The target was a DUF4189 domain-containing protein from Mesorhizobium.

Target sequence: MAGSQGDKRFPPTLPDSPKDPCTKAWKAYVAAGGHSAYAITPYSRVRDIFVICGSSLNAKTQAAAEEKAMASCVRTRDSYKGKINIGGVCEIAASK

Starting minibinder sequence: HLRSKLEIWEDKDGYINIAASVIDDNGNVSVAIVARRDKDNVEEIRRLARLFKEFAEKLAAEMN

Predicted structure:
Amino acid sequence: MAGSQGDKRFPPTLPDSPKDPCTKAWKAYVAAGGHSAYAITPYSRVRDIFVICGSSLNAKTQAAAEEKAMASCVRTRDSYKGKINIGGVCEIAASK
Amino acid sequence: HLRSKLEIWEDKDGYINIAASVIDDNGNVSVAIVARRDKDNVEEIRRLARLFKEFAEKLAAEMN
């Protein structure tokens, strides 16, 4: 019923690198069968940027997955405030 | 148990990537931060590697 990418709000801009953990997390989100969500700081392709992603797989509900993925992303972003310049904000890219 | 992982690699375009992630028991990434820098930016790369390592270890411990 739910598609592999679910309710997609925006396509995450991710490098085509098998080592990138945000790319790995996205692929795991696509592969997961249960309620899941993927949050990321969507930002331009400009060099010297930071990307933060958070993922919650196989939660009890889609809303719970979103809350957990968003919380992980936001908590991480906030912990670096004042230490590095992260240009984007966390947004749910997709959830199911 | 969540655990932390720090990775540094040069991509095919010649940029150095620094990434810290928290990995769950299934080996899936729960959260990650990734930075890309020119390889000439040695001091910034070193600073980010140290910063990301410290945070990832703290975050993994807090989430356990």

All structures and binding changes here came from computational prediction, not from measurement.

## Mutant 1: position 19

The starting design served as the first baseline. Alanine 19, on the binder's second strand, rested against the target's Pro21 and was mutated to valine. For this variant, predicted affinity relative to the baseline fell. Val19 still met Pro21, but contacts shifted elsewhere, suggesting that the branched side chain nudged the binder out of position.

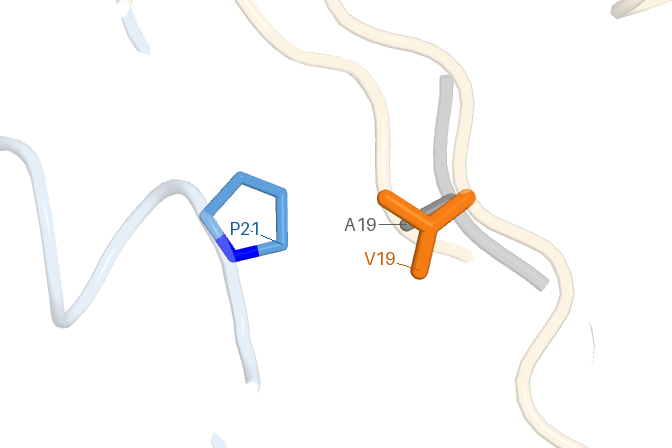
Alanine 19 to valine, with the old side chain in gray, the new one in orange and the target's Pro21 in blue. Only one of the repeated predictions is pictured each time, with dashes for its possible hydrogen bonds; the text follows the consensus of the predictions, so the two can differ.

## Mutant 2: position 32

Alanine 32, on the binder's third strand, touched target Pro21 and shared a backbone hydrogen bond with target Cys53. With leucine in its place, predicted binding fell sharply. Leu32 kept both contacts and also pressed against Cys53, but the backbone bond between binder Ser30 and target Ser55 disappeared. The extra bulk probably pried the paired strands apart.

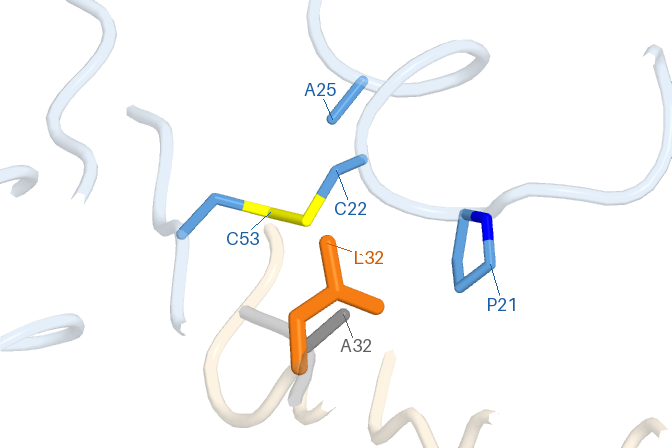
Alanine 32 to leucine, beside target Pro21, Cys22, Ala25 and Cys53.

## Mutant 3: position 32

The next mutation, alanine 32 to tryptophan, occupied the same spot beside target Pro21 and Cys53. The computed change in binding was a large decrease. The indole ring additionally reached target Ala25 and Gly54, while binder Ser21 lost its contact with the target's proline. A large residue can touch more neighbours simply because it crowds them, as seemed likely here.

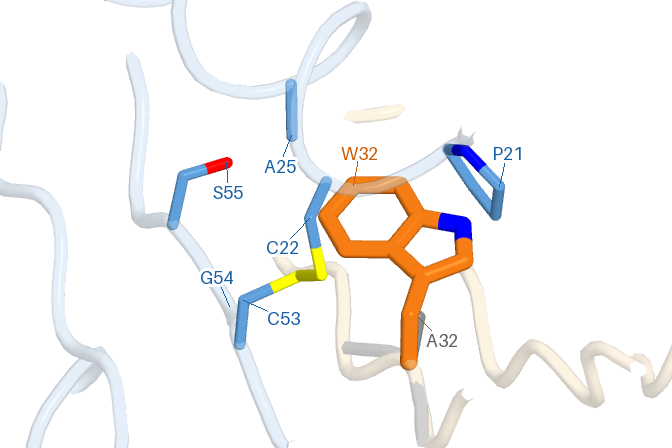
Alanine 32 to tryptophan, among target Pro21, Ala25, Cys53 and Gly54.

## Mutant 4: position 32

Alanine 32 to tyrosine placed another aromatic ring by target Pro21 and Cys53. For this variant, predicted affinity dropped far below the baseline. Tyr32 reached target Ala25, but binder Ser21 and Val29 both came away from Pro21, again suggesting too little room. Ala32 stayed.

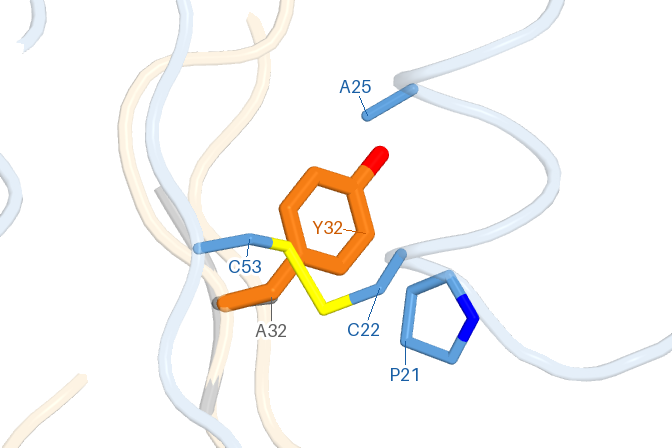
Alanine 32 to tyrosine, beside target Pro21, Cys22, Ala25 and Cys53.

## Mutant 5: position 36

Arginine 36, on the binder's third strand, only grazed target Asp48 and Ile49. With tryptophan in its place, modelled binding stayed about level. Trp36 lay against target Tyr43, Arg45 and the stretch from Asp48 to Val51, forming hydrogen bonds to the backbone there. Binder Arg37 meanwhile lost packing against Asp48 and Phe50, which may have cancelled any benefit. Arg36 was retained.

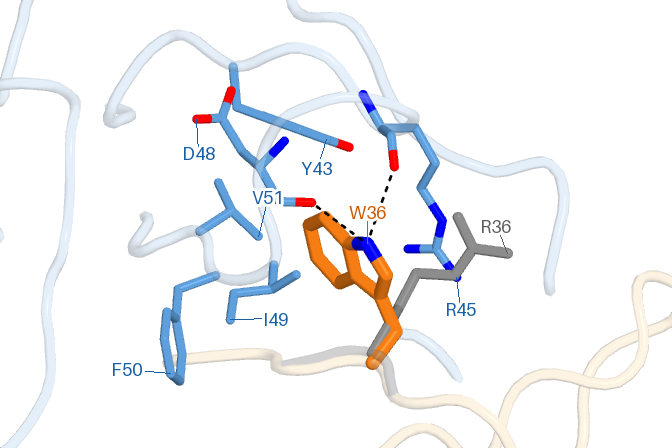
Arginine 36 to tryptophan, with target Tyr43, Arg45 and Asp48 through Val51.

## Mutant 6: position 48

Leucine 48, in the binder's helix, leaned on target Phe50 and was mutated to glycine. The predicted effect on binding was a steep decrease. Gly48 made no lasting contact with the target. The mutation probably removed hydrophobic cover from Phe50, and glycine's flexibility may also have loosened the helix.

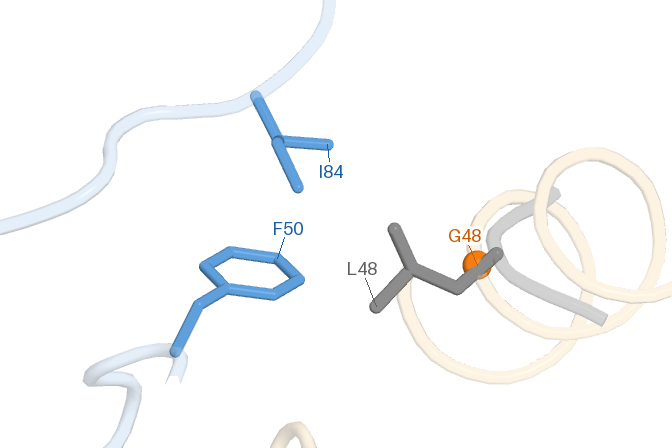
Leucine 48 to glycine, near target Phe50 and Ile84.

## Mutant 7: position 51

Leucine 51 to isoleucine reshaped a binder helix residue that touched target Tyr80 and Lys83. For this variant, predicted affinity remained close to the baseline. Ile51 kept Tyr80 but no longer reached Lys83, so the lysine contact appeared to matter little. The baseline was unchanged.

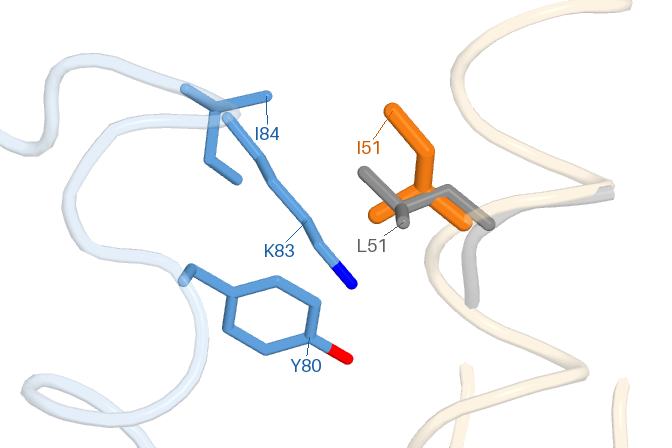
Leucine 51 to isoleucine, near target Tyr80, Lys83 and Ile84.

## Mutant 8: positions 28 and 32

This mutant combined asparagine 28 to threonine, in a binder loop touching target Leu57, with alanine 32 to glycine, beside target Pro21 and Cys53. With both in place, predicted binding fell. Thr28 traded packing for a backbone hydrogen bond with Leu57, while Gly32 kept its bond to Cys53 but lost Pro21. Alanine's methyl group may have filled that space well, although the two mutations could not be judged separately.

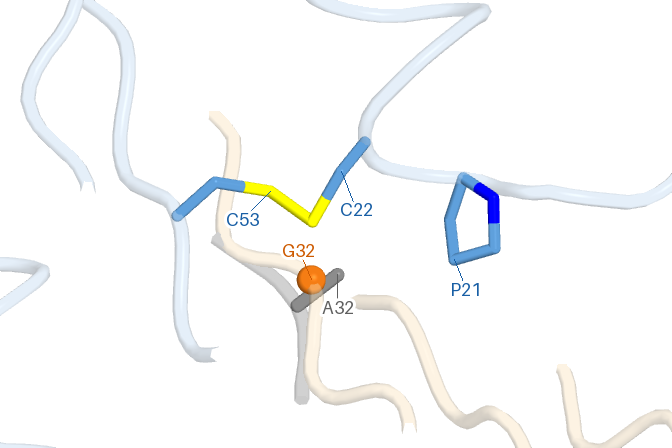
Alanine 32 to glycine, beside target Pro21, Cys22 and Cys53.

## Mutant 9: positions 31 and 34

Valine 31 to threonine and valine 34 to serine both altered the binder's third strand. Val31 had touched target Gly54, Ser72 and Thr76, while Val34 touched target Pro21 and paired with the backbone of Val51. The computed change in binding was an increase.

Thr31 formed hydrogen bonds to target Thr76 and the backbones of Cys53 and Ser72. Ser34 kept the Val51 pairing and bonded to target Asp20. Small hydroxyl side chains plausibly satisfied polar groups that valine could only cover, though neither mutation was tested alone. Both entered the baseline.

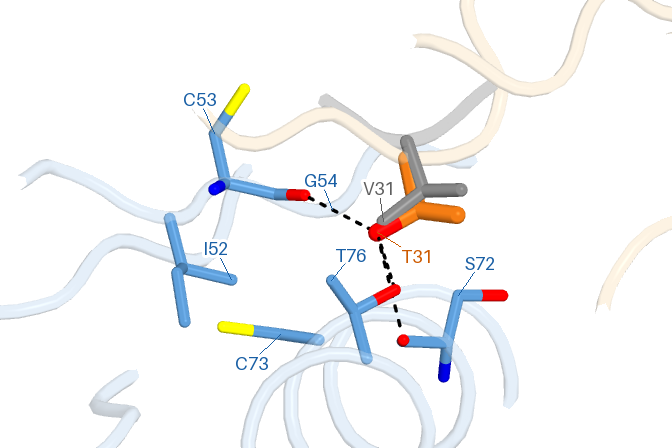
Valine 31 to threonine, among target Cys53, Gly54, Ser72 and Thr76.

## Mutant 10: position 32

Alanine 32 to leucine was repeated on the new baseline, where the alanine still met target Pro21 and Cys53. For this variant, predicted affinity fell steeply. Leu32 reached target Cys22, but binder Ser21 and Val29 lost Pro21. The new polar neighbours had apparently created no extra room.

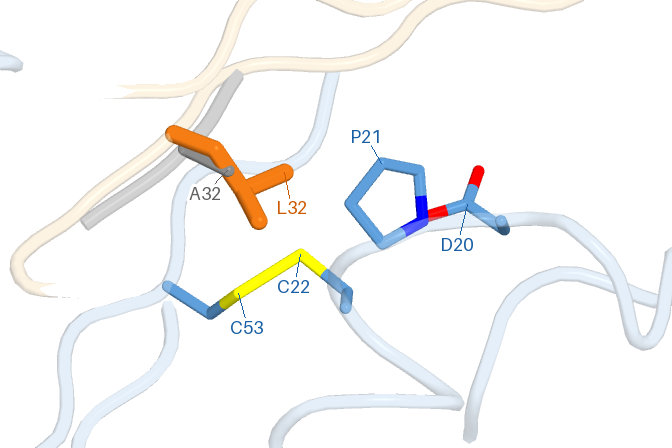
Alanine 32 to leucine, beside target Asp20, Pro21, Cys22 and Cys53.

## Mutant 11: position 28

Asparagine 28 to glutamine lengthened the binder loop residue lying against target Leu57. With glutamine in place, predicted binding rose. Gln28 touched the same leucine, perhaps more comfortably with its extra methylene, but the contacts gave no clear explanation. The mutation was carried forward.

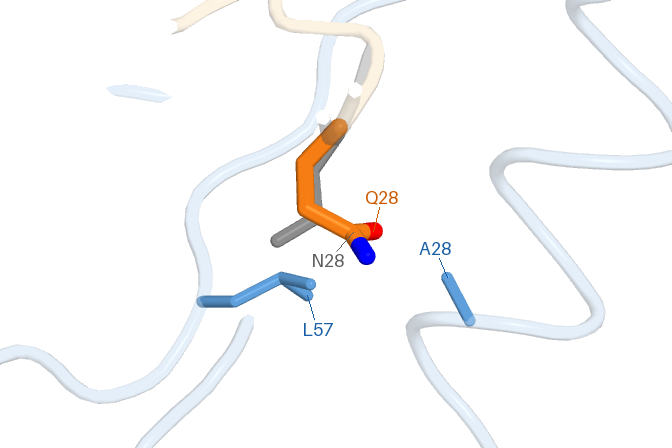
Asparagine 28 to glutamine, near target Ala28 and Leu57.

## Mutant 12: position 38

Aspartate 38 to serine removed a charge from a binder loop position with no stable target contact. The modelled change in binding was essentially nil. Ser38 did not engage the target either, which probably explained the indifference. Asp38 stayed.

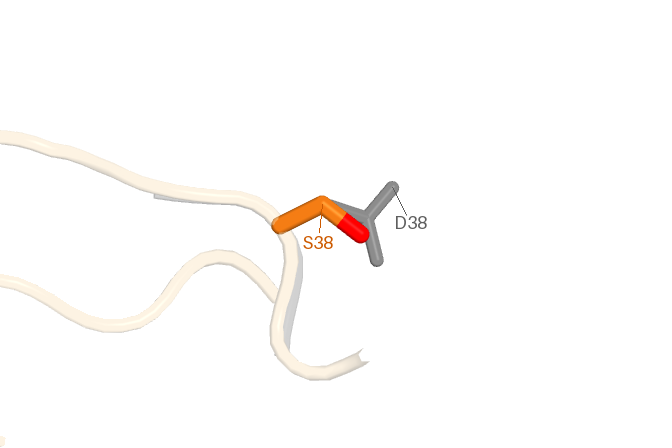
Aspartate 38 to serine, with no target residue close enough to show.

## Mutant 13: positions 17 and 21

Asparagine 17 to serine and serine 21 to aspartate changed the binder's second strand, where Asn17 brushed target Ser17 and Ser21 touched target Pro21. For this variant, predicted affinity fell below the baseline. The new serine made no persistent contact, and Asp21 stayed on the proline while binder Val29 left it. A charge against that nonpolar ring may have been costly, but either mutation could have been responsible.

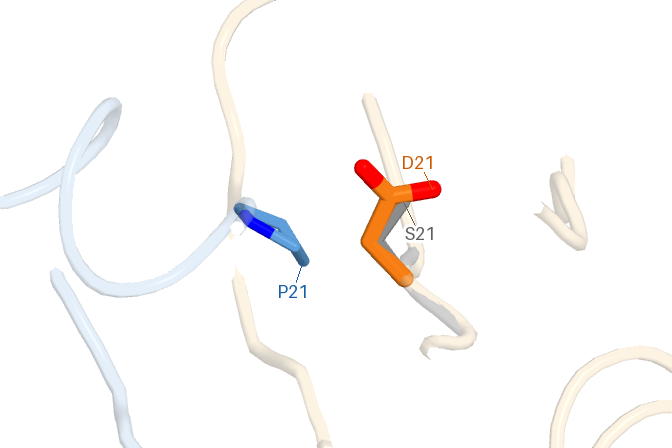
Serine 21 to aspartate, beside target Pro21.

## Mutant 14: position 33

Isoleucine 33, on the binder's third strand, sat against target Ile52 and Tyr80. With leucine in its place, computed binding fell. Leu33 kept both partners and added target Phe50 and Ile84, but binder Arg37 lost a hydrogen bond to the backbone of target Ile49. Isoleucine branches close to the backbone and favors strands, so it may have held this segment in better shape.

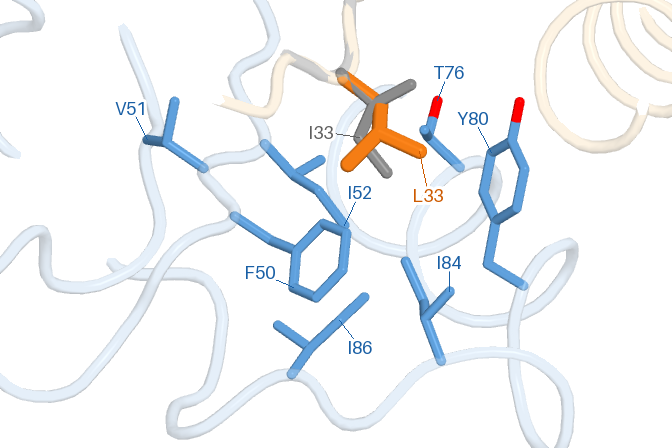
Isoleucine 33 to leucine, among target Phe50, Ile52, Tyr80 and Ile84.

## Mutant 15: position 30

Serine 30 to histidine changed a residue on the binder's third strand that paired with the backbone of target Ser55. The predicted effect on binding was an increase. His30 preserved that bond, and binder Leu59 gained contact with target Ser79. A subtle resettling was possible, but no new histidine contact explained the gain. His30 joined the baseline.

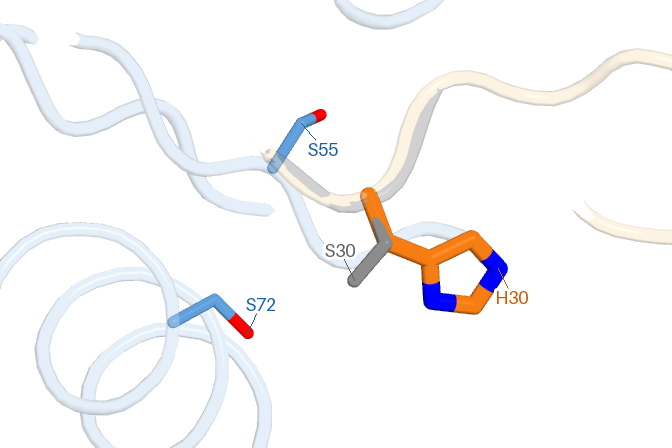
Serine 30 to histidine, near target Ser55 and Ser72.

## Mutant 16: position 56

Alanine 56, in the binder's helix, scarcely reached target Tyr80 and was mutated to tyrosine. For this variant, predicted affinity fell far below the baseline. Tyr56 pressed on target Thr76 and Tyr80 and hydrogen-bonded to the threonine, while binder Leu59 lost target Ser79. The ring probably wedged the two helices apart.

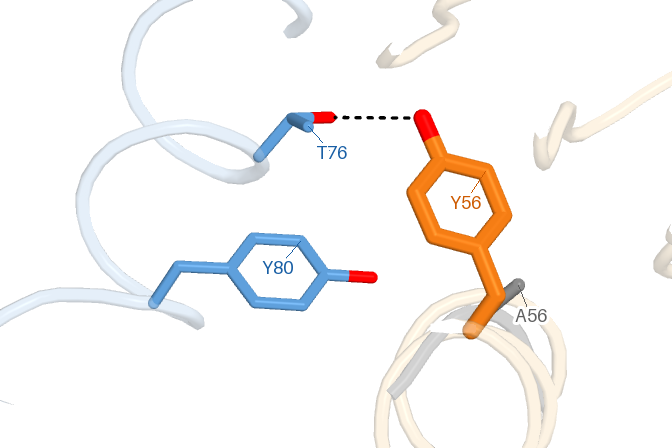
Alanine 56 to tyrosine, beside target Thr76 and Tyr80.

## Mutant 17: position 34

Serine 34 to leucine replaced the binder hydroxyl that bonded to target Asp20. With leucine in place, modelled binding dropped sharply. Leu34 remained paired with target Val51 and touched Asp20, Pro21 and Cys22, but the bond to Asp20 was gone, as was a salt bridge from binder Arg36 to target Asp16. Covering a carboxylate with nonpolar bulk was a likely cost.

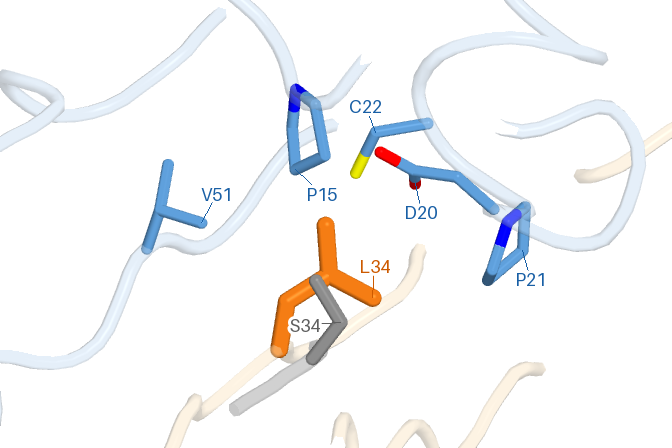
Serine 34 to leucine, among target Asp20, Pro21, Cys22 and Val51.

## Mutant 18: position 37

Arginine 37, on the binder's third strand, touched target Asp48 and bonded to the backbone of Ile49. For arginine 37 to alanine, the computed change in binding was negligible. Ala37 had no lasting target contact, but binder Arg36 exchanged its salt bridge for a backbone bond with Ile49, perhaps compensating. Arg37 was kept.

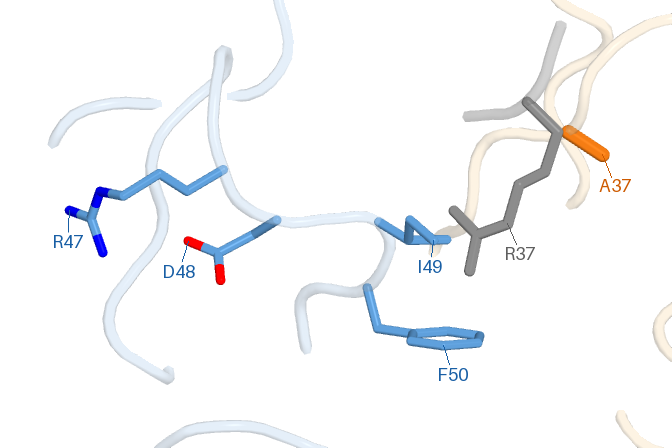
Arginine 37 to alanine, near target Arg47, Asp48, Ile49 and Phe50.

## What the predictions favored

The best design carried asparagine 28 to glutamine, serine 30 to histidine, valine 31 to threonine and valine 34 to serine. Its predicted binding was far better than that of the start, and its interface was modelled with confidence.

Final sequence: HLRSKLEIWEDKDGYINIAASVIDDNGQVHTAISARRDKDNVEEIRRLARLFKEFAEKLAAEMN

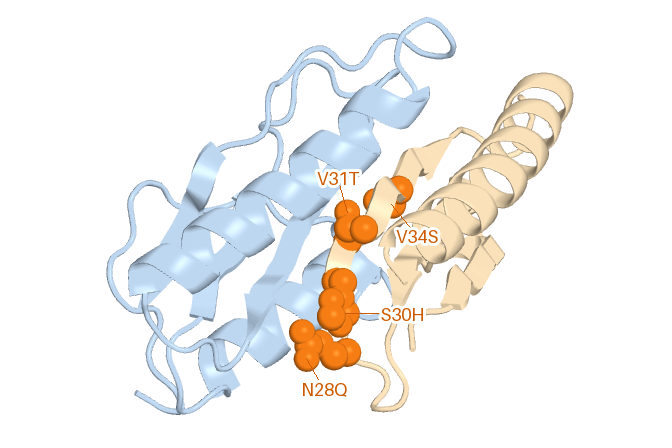
The final complex, with the target in pale blue, the binder in pale orange and the side chains that differ from the start as orange spheres.

The predictions favored a binder strand paired, through positions 30, 32 and 34, with the backbone of target Ser55, Cys53 and Val51. Along it they preferred histidine at 30, alanine at 32, isoleucine at 33 and, as a pair, small hydroxyl residues at 31 and 34, with glutamine at 28 in the preceding loop.

Nonpolar contacts flanked this strand. Binder Ala19 and Val29 met target Pro21, while binder Leu48, Leu51, Phe52 and Phe55 covered the patch around target Phe50 and Tyr80. Binder positions 36, 37, 38 and 51 tolerated the substitutions tried.

The changes to avoid in the binder were added bulk at 19 and especially at 32 and 56, a large nonpolar residue at 34, glycine at 48 and possibly a negative charge at 21. On this target, fit appeared to matter more than touching additional residues.